A methionine at the start of a helix, flanked by a tyrosine and a short glycine-rich loop, lay in the middle of the site on this target, the lysozyme inhibitor LprI-like N-terminal domain-containing protein from Acidobacteriota.

Target sequence: MKLAALFLILFATAAGSSLRQDTQKPDPCAKALSQADMNDCWGREYKAADATLNQVYRQLVSKLDDQEKAQLKEAESAWLKYRDANCEFVADQYKGGTMRPMAHAICLTDMTKNRTAELRIQIEERDR

Starting minibinder, 82 residues: DPELEDLIRRLRRFDIDDMDEVAEIIQRLSPASRRRLRRALDEIDPAKSRMPRRRRNFYRKLISANIRLIKHQIDQKEAEEQ

Backbone model:
Amino acid sequence: MKLAALFLILFATAAGSSLRQDTQKPDPCAKALSQADMNDCWGREYKAADATLNQVYRQLVSKLDDQEKAQLKEAESAWLKYRDANCEFVADQYKGGTMRPMAHAICLTDMTKNRTAELRIQIEERDR
Amino acid sequence: DPELEDLIRRLRRFDIDDMDEVAEIIQRLSPASRRRLRRALDEIDPAKSRMPRRRRNFYRKLISANIRLIKHQIDQKEAEEQ
């Protein structure tokens, strides 16, 4: 009968919730011990995020017809200009100080990861 | 200590732009003021307190970086005094 199904449902909800909360906030720059090391670490995080965006962008392009490619290229060009301008504005809260490169790289990393997630959704929709 | 209270105020407002300036301030703090600063850092720490929702991702990373660097500088000063 269905006793195993009821047990599995109760087990999965309790265990899954508790474990995920503790492991979802890694700080990739937790080992940096100077402002210079923080700037370098967040710079590397941005470069990695940017490389991933470019990879996902090319993957999406490979699934598009010519009209869709042109629309995506226009959207991405506008988004890149917005990202760069926005992060200059955000980083200038700290202009003149040694924190500016870190603030700039964090802004770029966050915006770039969010855009990558948006493009992945488009890929998923086209794979269905 | 007015220098300490100004530092804590600027930290809460995301108004720190130069960690070398902060390091110099820490060098001048008494042991009691450094303990006060550690307590203030714990109150501000996003991992130990609730921050307002939504607009936090950038500022959470920024303040976490500041807290790590400041705690390291306090540790270094305490080691020098030992």
């Amino acid at each position: 009968m269905k006793l195993a199904a009821l047990f599995l449902i109760l087990f999965a909800t309790a265990a899954g919730s508790s474990l995920r909360q503790d492991t979802q906030k890694p700080d990739p720059c937790a080992k940096a011990l100077s402002q210079a090391d923080m700037n370098d670490c967040w710079g590397r995080e941005y470069k990695a995020a940017d490389a991933t965006l470019n990879q996902v962008y090319r993957q999406l392009v490979s699934k598009l017809d010519d009209q869709e490619k042109a629309q995506l290229k226009e959207a991405e060009s506008a988004w890149l200009k917005y990202r760069d301008a926005n992060c200059e504005f955000v980083a200038d809260q700290y202009k003149g100080g040694t924190m500016r490169p870190m603030a700039h790289a964090i802004c770029l990393t966050d915006m770039t990861k969010n855009r990558t997630a948006e493009l992945r959704i488009q890929i998923e929709e086209r794979d269905r | 200590d007015p220098e300490l209270e100004d530092l804590i105020r600027r930290l809460r407002r995301f108004d720190i732009d130069d960690m070398d300036e902060v390091a110099e301030i820490i060098q001048r703090l008494s042991p009691a003021s450094r303990r006060r600063l550690r307590r203030a850092l714990d109150e501000i720490d996003p991992a130990k307190s609730r921050m307002p929702r939504r607009r936090r991702n950038f500022y959470r990373k920024l303040i976490s970086a500041n807290i790590r660097l400041i705690k390291h500088q306090i540790d270094q000063k305490e080691a020098e005094e030992q």

All structures and binding effects described here, however plausible, were computed rather than measured.

That methionine, target M99, met two parts of the binder. A loop and the start of helix 2, residues 14 to 19, ran alongside it and target Y94 and T98. Binder helix 4 stretched across a mostly nonpolar surface, from target V90 and I106 to M38 and L33. Each variant was compared with the parent sequence, meaning the best design up to that point.

The first swap, H72R, brought a large predicted loss. Binder H72, on helix 4, had rested against target L33, and with arginine there the binder could not be placed reliably. A long, charged side chain may have been a poor neighbour for that leucine.

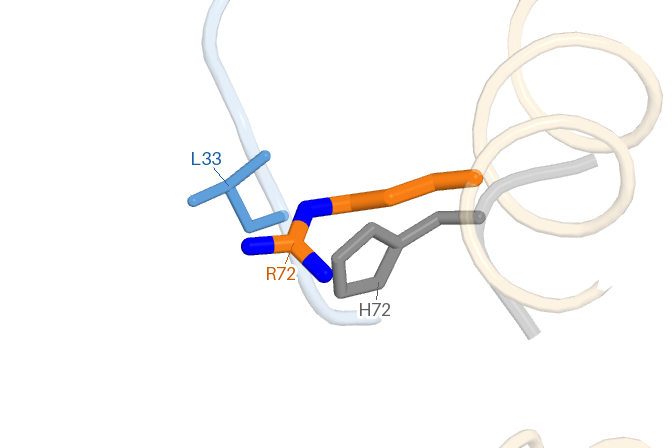
H72R beside target L33, with the old side chain in gray, the new one in orange and target residues in blue. In every panel, a dashed line is a polar contact in that particular model; the text counts only contacts that most of the models share.

With R68Q, computed binding went up. The helix 4 arginine had formed a salt bridge with target D27 and touched A30 and M38. Glutamine kept the A30 contact and hydrogen-bonded to the target backbone at C29, A30 and A32. Its neutral amide, both donor and acceptor, apparently suited this loop better than a charge did. This variant became the parent sequence.

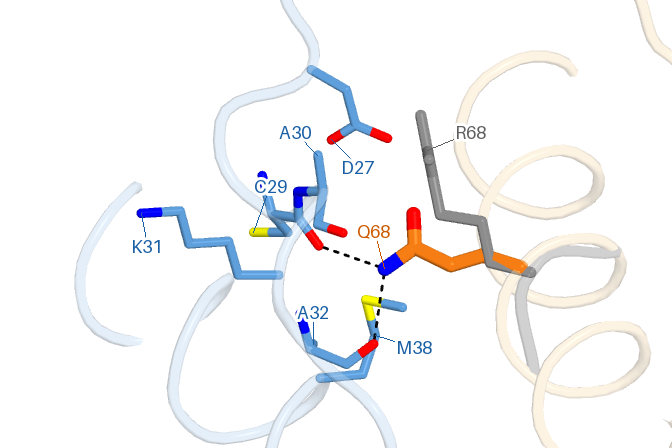
R68Q with target D27, C29 through A32, and M38.

F14L, in the binder loop, made a poorer predicted binder. Both side chains only grazed target Y94, so the direct contacts explained little. Among several shifts elsewhere, binder F58 lost its contact with Y94, which may have contributed.

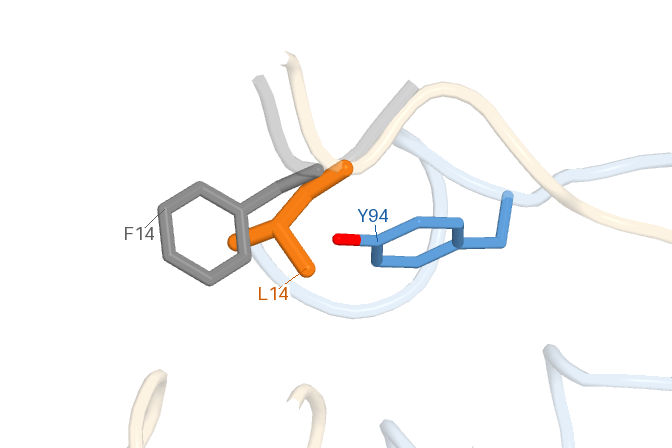
F14L next to target Y94.

Pairing F14W with D20E left computed binding about level, and the parent sequence stayed. Tryptophan made no lasting contact, while glutamate, longer than the aspartate it replaced in helix 2, reached target T98 with a hydrogen bond. Binder D17, however, lost its backbone hydrogen bonds to target T98 and M99, so gains and losses may have cancelled.

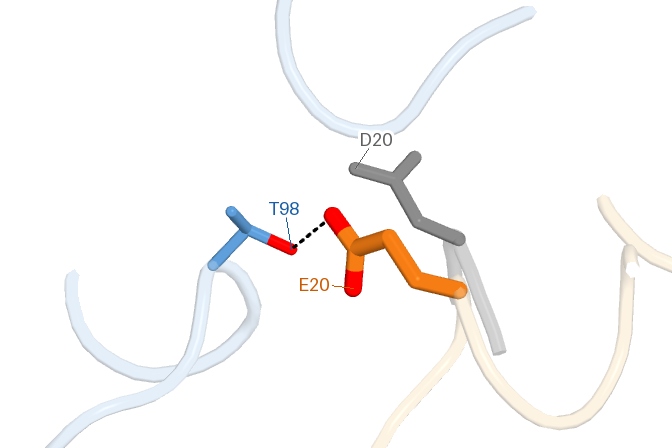
D20E next to target T98.

The predicted effect of F58L with L69K was strongly negative, and no dependable binding arrangement emerged. On helix 4, F58 had covered target V90, Y94, A103, I106 and C107, while L69 had lain against L33, S34, Q35 and M38. Shrinking the first or charging the second could have spoiled the packing.

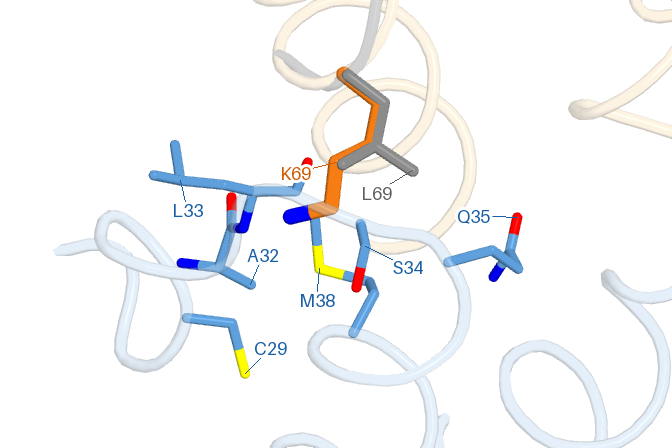
L69K, overlaid on the parent's pose, near target L33, S34, Q35 and M38.

Computed binding went down with H72M. Methionine still touched target L33, as histidine had, though binder F58 slipped off target Y94. Together with the arginine result, this suggested that a compact ring fitted position 72 better than a flexible chain.

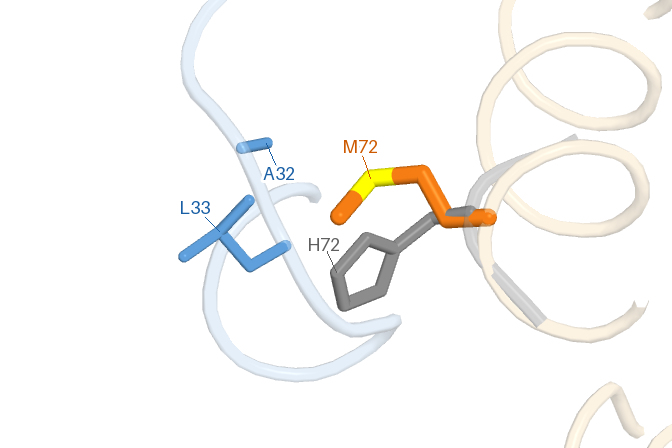
H72M beside target A32 and L33.

A variant carrying F58V and L69M was much less likely to bind, by the model. Valine touched target I106, C107 and D110 but fell short of V90, Y94 and A103, and methionine traded target L33 for M102. The binder loop also lost its backbone bonds to target T98 and M99. Removing the large ring was a plausible cause, although neither swap was tested alone.

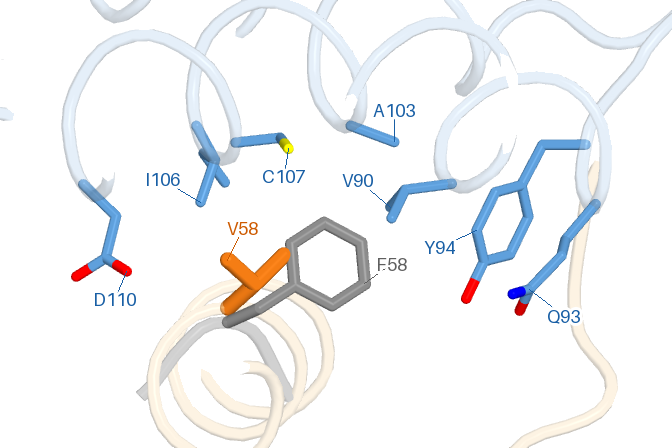
F58V among target V90, Y94, A103, I106, C107 and D110.

A47S together with N57K made no real predicted difference, and neither was kept. Binder A47, in a loop, had brushed target Q24, and serine found no steady partner. Position 57 on helix 4 only skimmed target D110, even as a lysine. An opposite charge nearby did not guarantee a salt bridge.

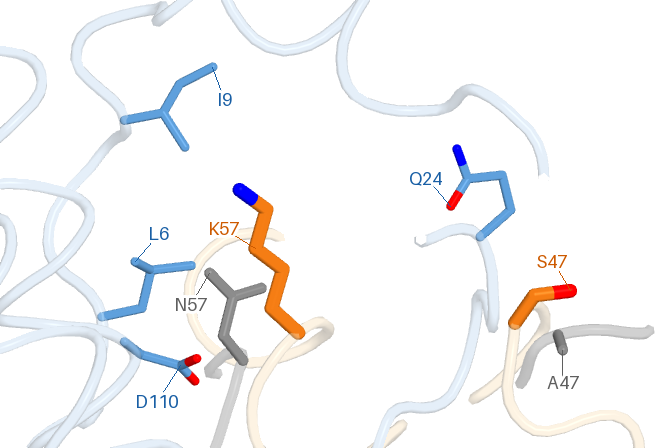
N57K and A47S with target L6, I9, Q24 and D110.

M19N, in helix 2, gave a predicted loss. Methionine had leaned on target Q35 and M99, whereas asparagine offered just a hydrogen bond to Q35. That bond probably did not repay the missing nonpolar contact, since a polar group must give up water to make it.

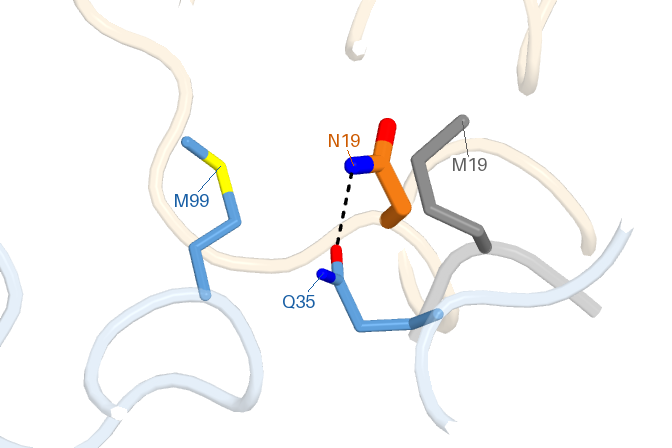
M19N with target Q35 and M99.

The double swap D17G and D18G lowered computed binding. Binder D17 had touched target Y94 and paired its backbone with T98 and M99, and D18 had hydrogen-bonded to T98. The glycines hardly reached M99, and the binder shifted position. Glycine can make the same backbone bonds, but its flexibility probably made the loop's shape harder to hold.

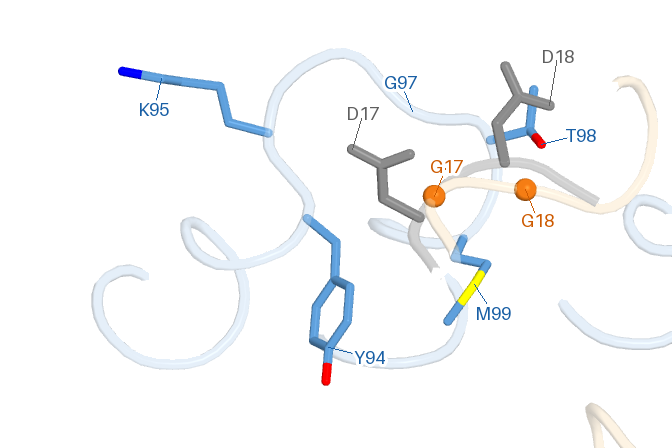
D17G and D18G opposite target Y94, K95, G97, T98 and M99.

Combining L62S with Q68N produced a far poorer predicted binder, with no trustworthy placement on the target. Binder L62, on helix 4, had sat against target Y94 and M99, which a small polar serine would struggle to cover. Asparagine, one carbon shorter than glutamine, might also have missed the target backbone at C29, A30 and A32. The two effects could not be separated.

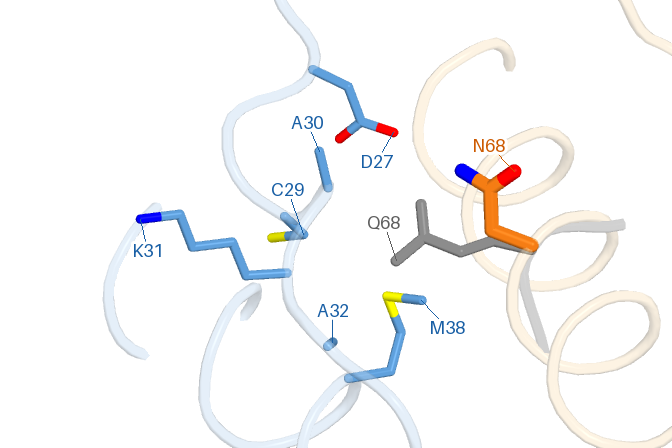
Q68N, overlaid on the parent's pose, with target D27, C29 through A32, and M38.

After N66D, computed binding fell sharply. The helix 4 asparagine had lain against target M99, and with aspartate the model found no convincing complex. The two side chains are almost the same size, so the likely cost was placing a charge against a nonpolar surface.

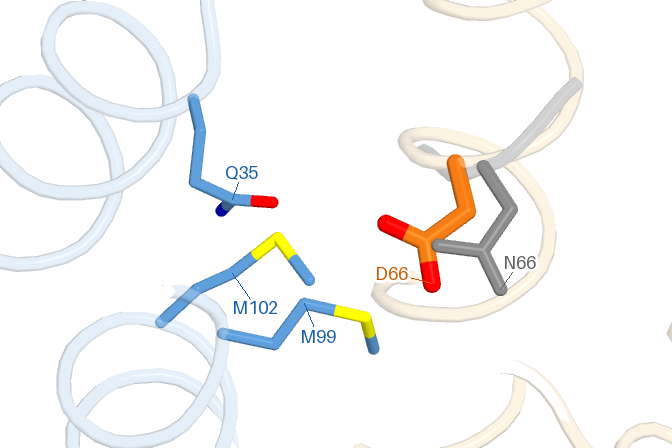
N66D, overlaid on the parent's pose, near target Q35, M99 and M102.

F14V plus A65R led to a large predicted loss. Position 14 stayed in faint contact with target Y94. Binder A65, on helix 4, had fitted against target M38 and M102, and arginine added contact with M99 and a hydrogen bond to Q35. Meanwhile binder I16 lost its contact with M99, and D17 its backbone bond to that residue. The bulky arginine may have disturbed the loop, though losing the ring at 14 could also have mattered.

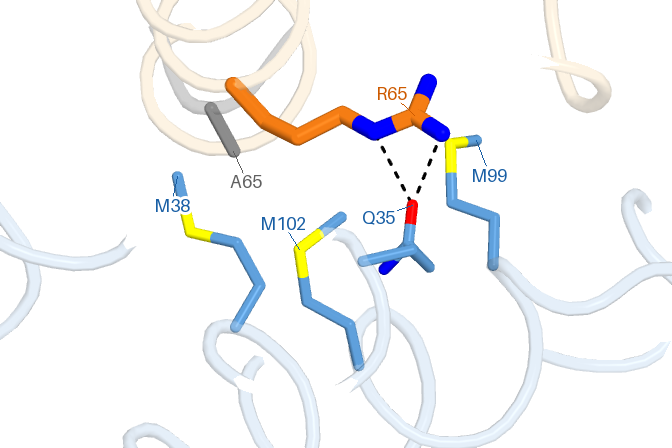
A65R among target Q35, M38, M99 and M102.

With D20Y and H72L, the design was far less likely to bind, by the model. Tyrosine lost the aspartate's faint contact with target T98, while leucine still met L33. Binder I16 and M19 came away from target M99, and D18 lost its hydrogen bond to T98. Either swap could have been responsible.

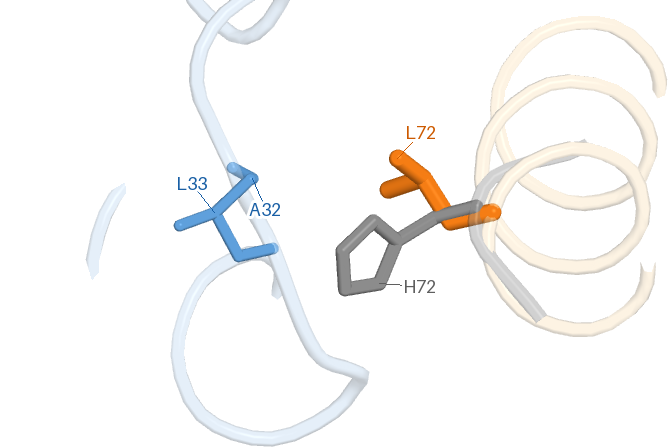
H72L beside target A32 and L33.

D17T plus L62M brought a large predicted gain. Threonine preserved the aspartate's contact with target Y94 and its backbone bonds to T98 and M99. Methionine kept Y94 and exchanged M99 for M102, A103 and I106, while binder D18 and M19 gained contacts along target G97 and T98. The branched threonine may have steadied the loop, and the longer methionine may have filled more space against the target helix, but neither could be credited alone. Both entered the parent sequence.

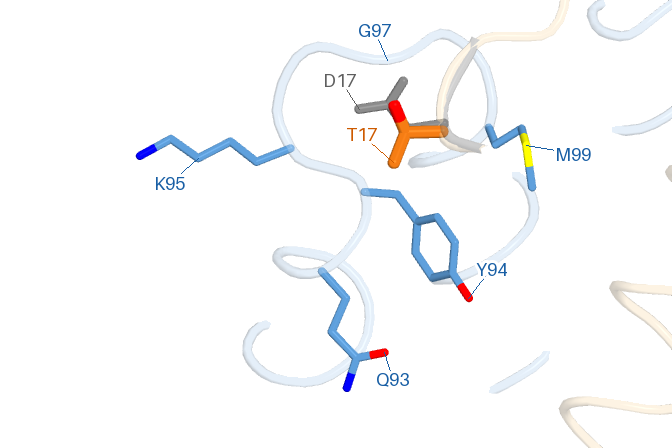
D17T with target Q93, Y94, K95, G97 and M99.

For R56Y, on helix 4, the predicted effect was negative. Neither residue made a steady target contact, so the cause was unclear. Indirectly, binder R55 lost touch with target V90, and M62 with I106.

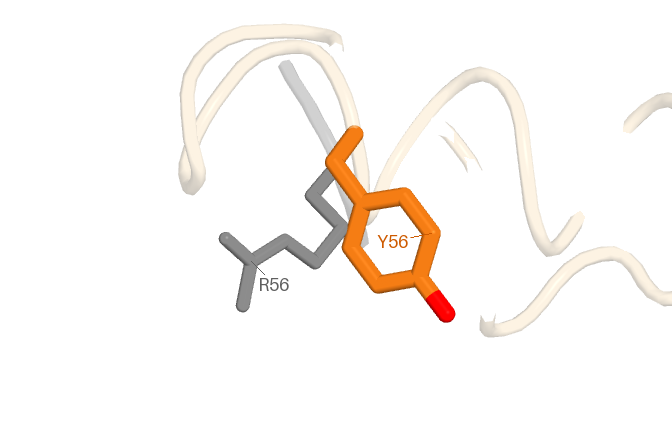
R56Y, with no target residue close enough to draw.

Computed binding was essentially unchanged by I16V, which was not carried forward. The loop isoleucine had rested on target M99, while the shorter valine only brushed Y94 and M99, suggesting that this contact had some slack.

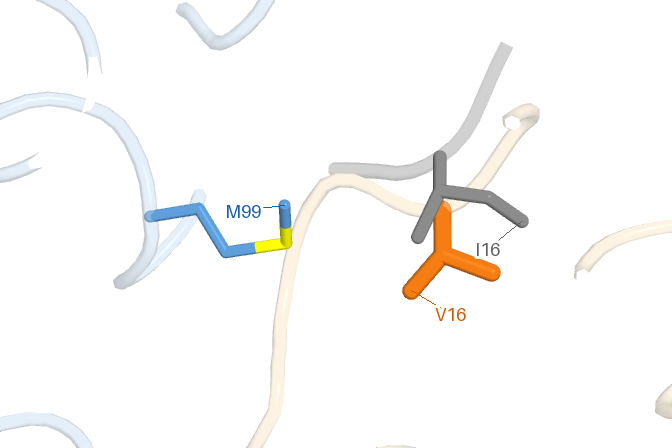
I16V next to target M99.

The best design overall carried D17T, L62M and R68Q, and it was a far better predicted binder than the start, with a confidently modelled interface.

Final sequence: DPELEDLIRRLRRFDITDMDEVAEIIQRLSPASRRRLRRALDEIDPAKSRMPRRRRNFYRKMISANIQLIKHQIDQKEAEEQ

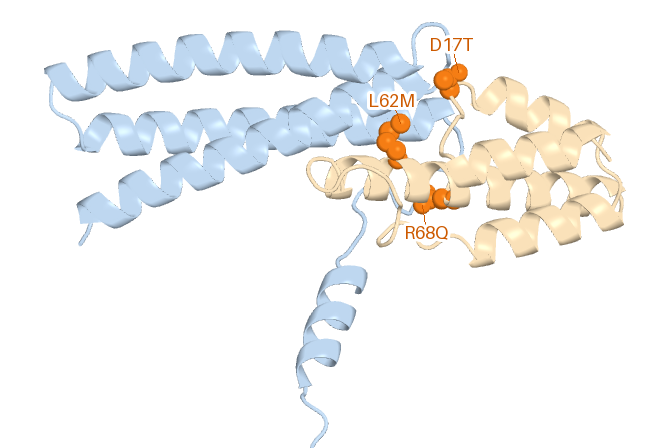
The final complex, with the target in pale blue, the binder in pale orange and the side chains changed from the start as orange spheres.

The predictions favored a binder helix with a nonpolar face: a large aromatic at 58 for the patch around target V90 and I106, methionine at 62, a small residue at 65 against target M38 and M102, and leucine at 69. These preferences came from paired swaps and were therefore less certain. Around that face, the model preferred glutamine at 68 for the target's loop backbone, neutral asparagine at 66 and histidine at 72. Binder K61 formed a salt bridge with target D110 but was never varied.

On the other side of target M99, the predictions favored a binder loop paired backbone to backbone with T98 and M99, with threonine at 17, a hydrogen-bonding residue at 18, methionine at 19 and probably an aromatic at 14. They argued against glycines at 17 and 18, smaller side chains at 58, short polar ones at 19 or 62, and new charges at 65, 66, 69 or 72, where the binder faced the target's methionines and L33.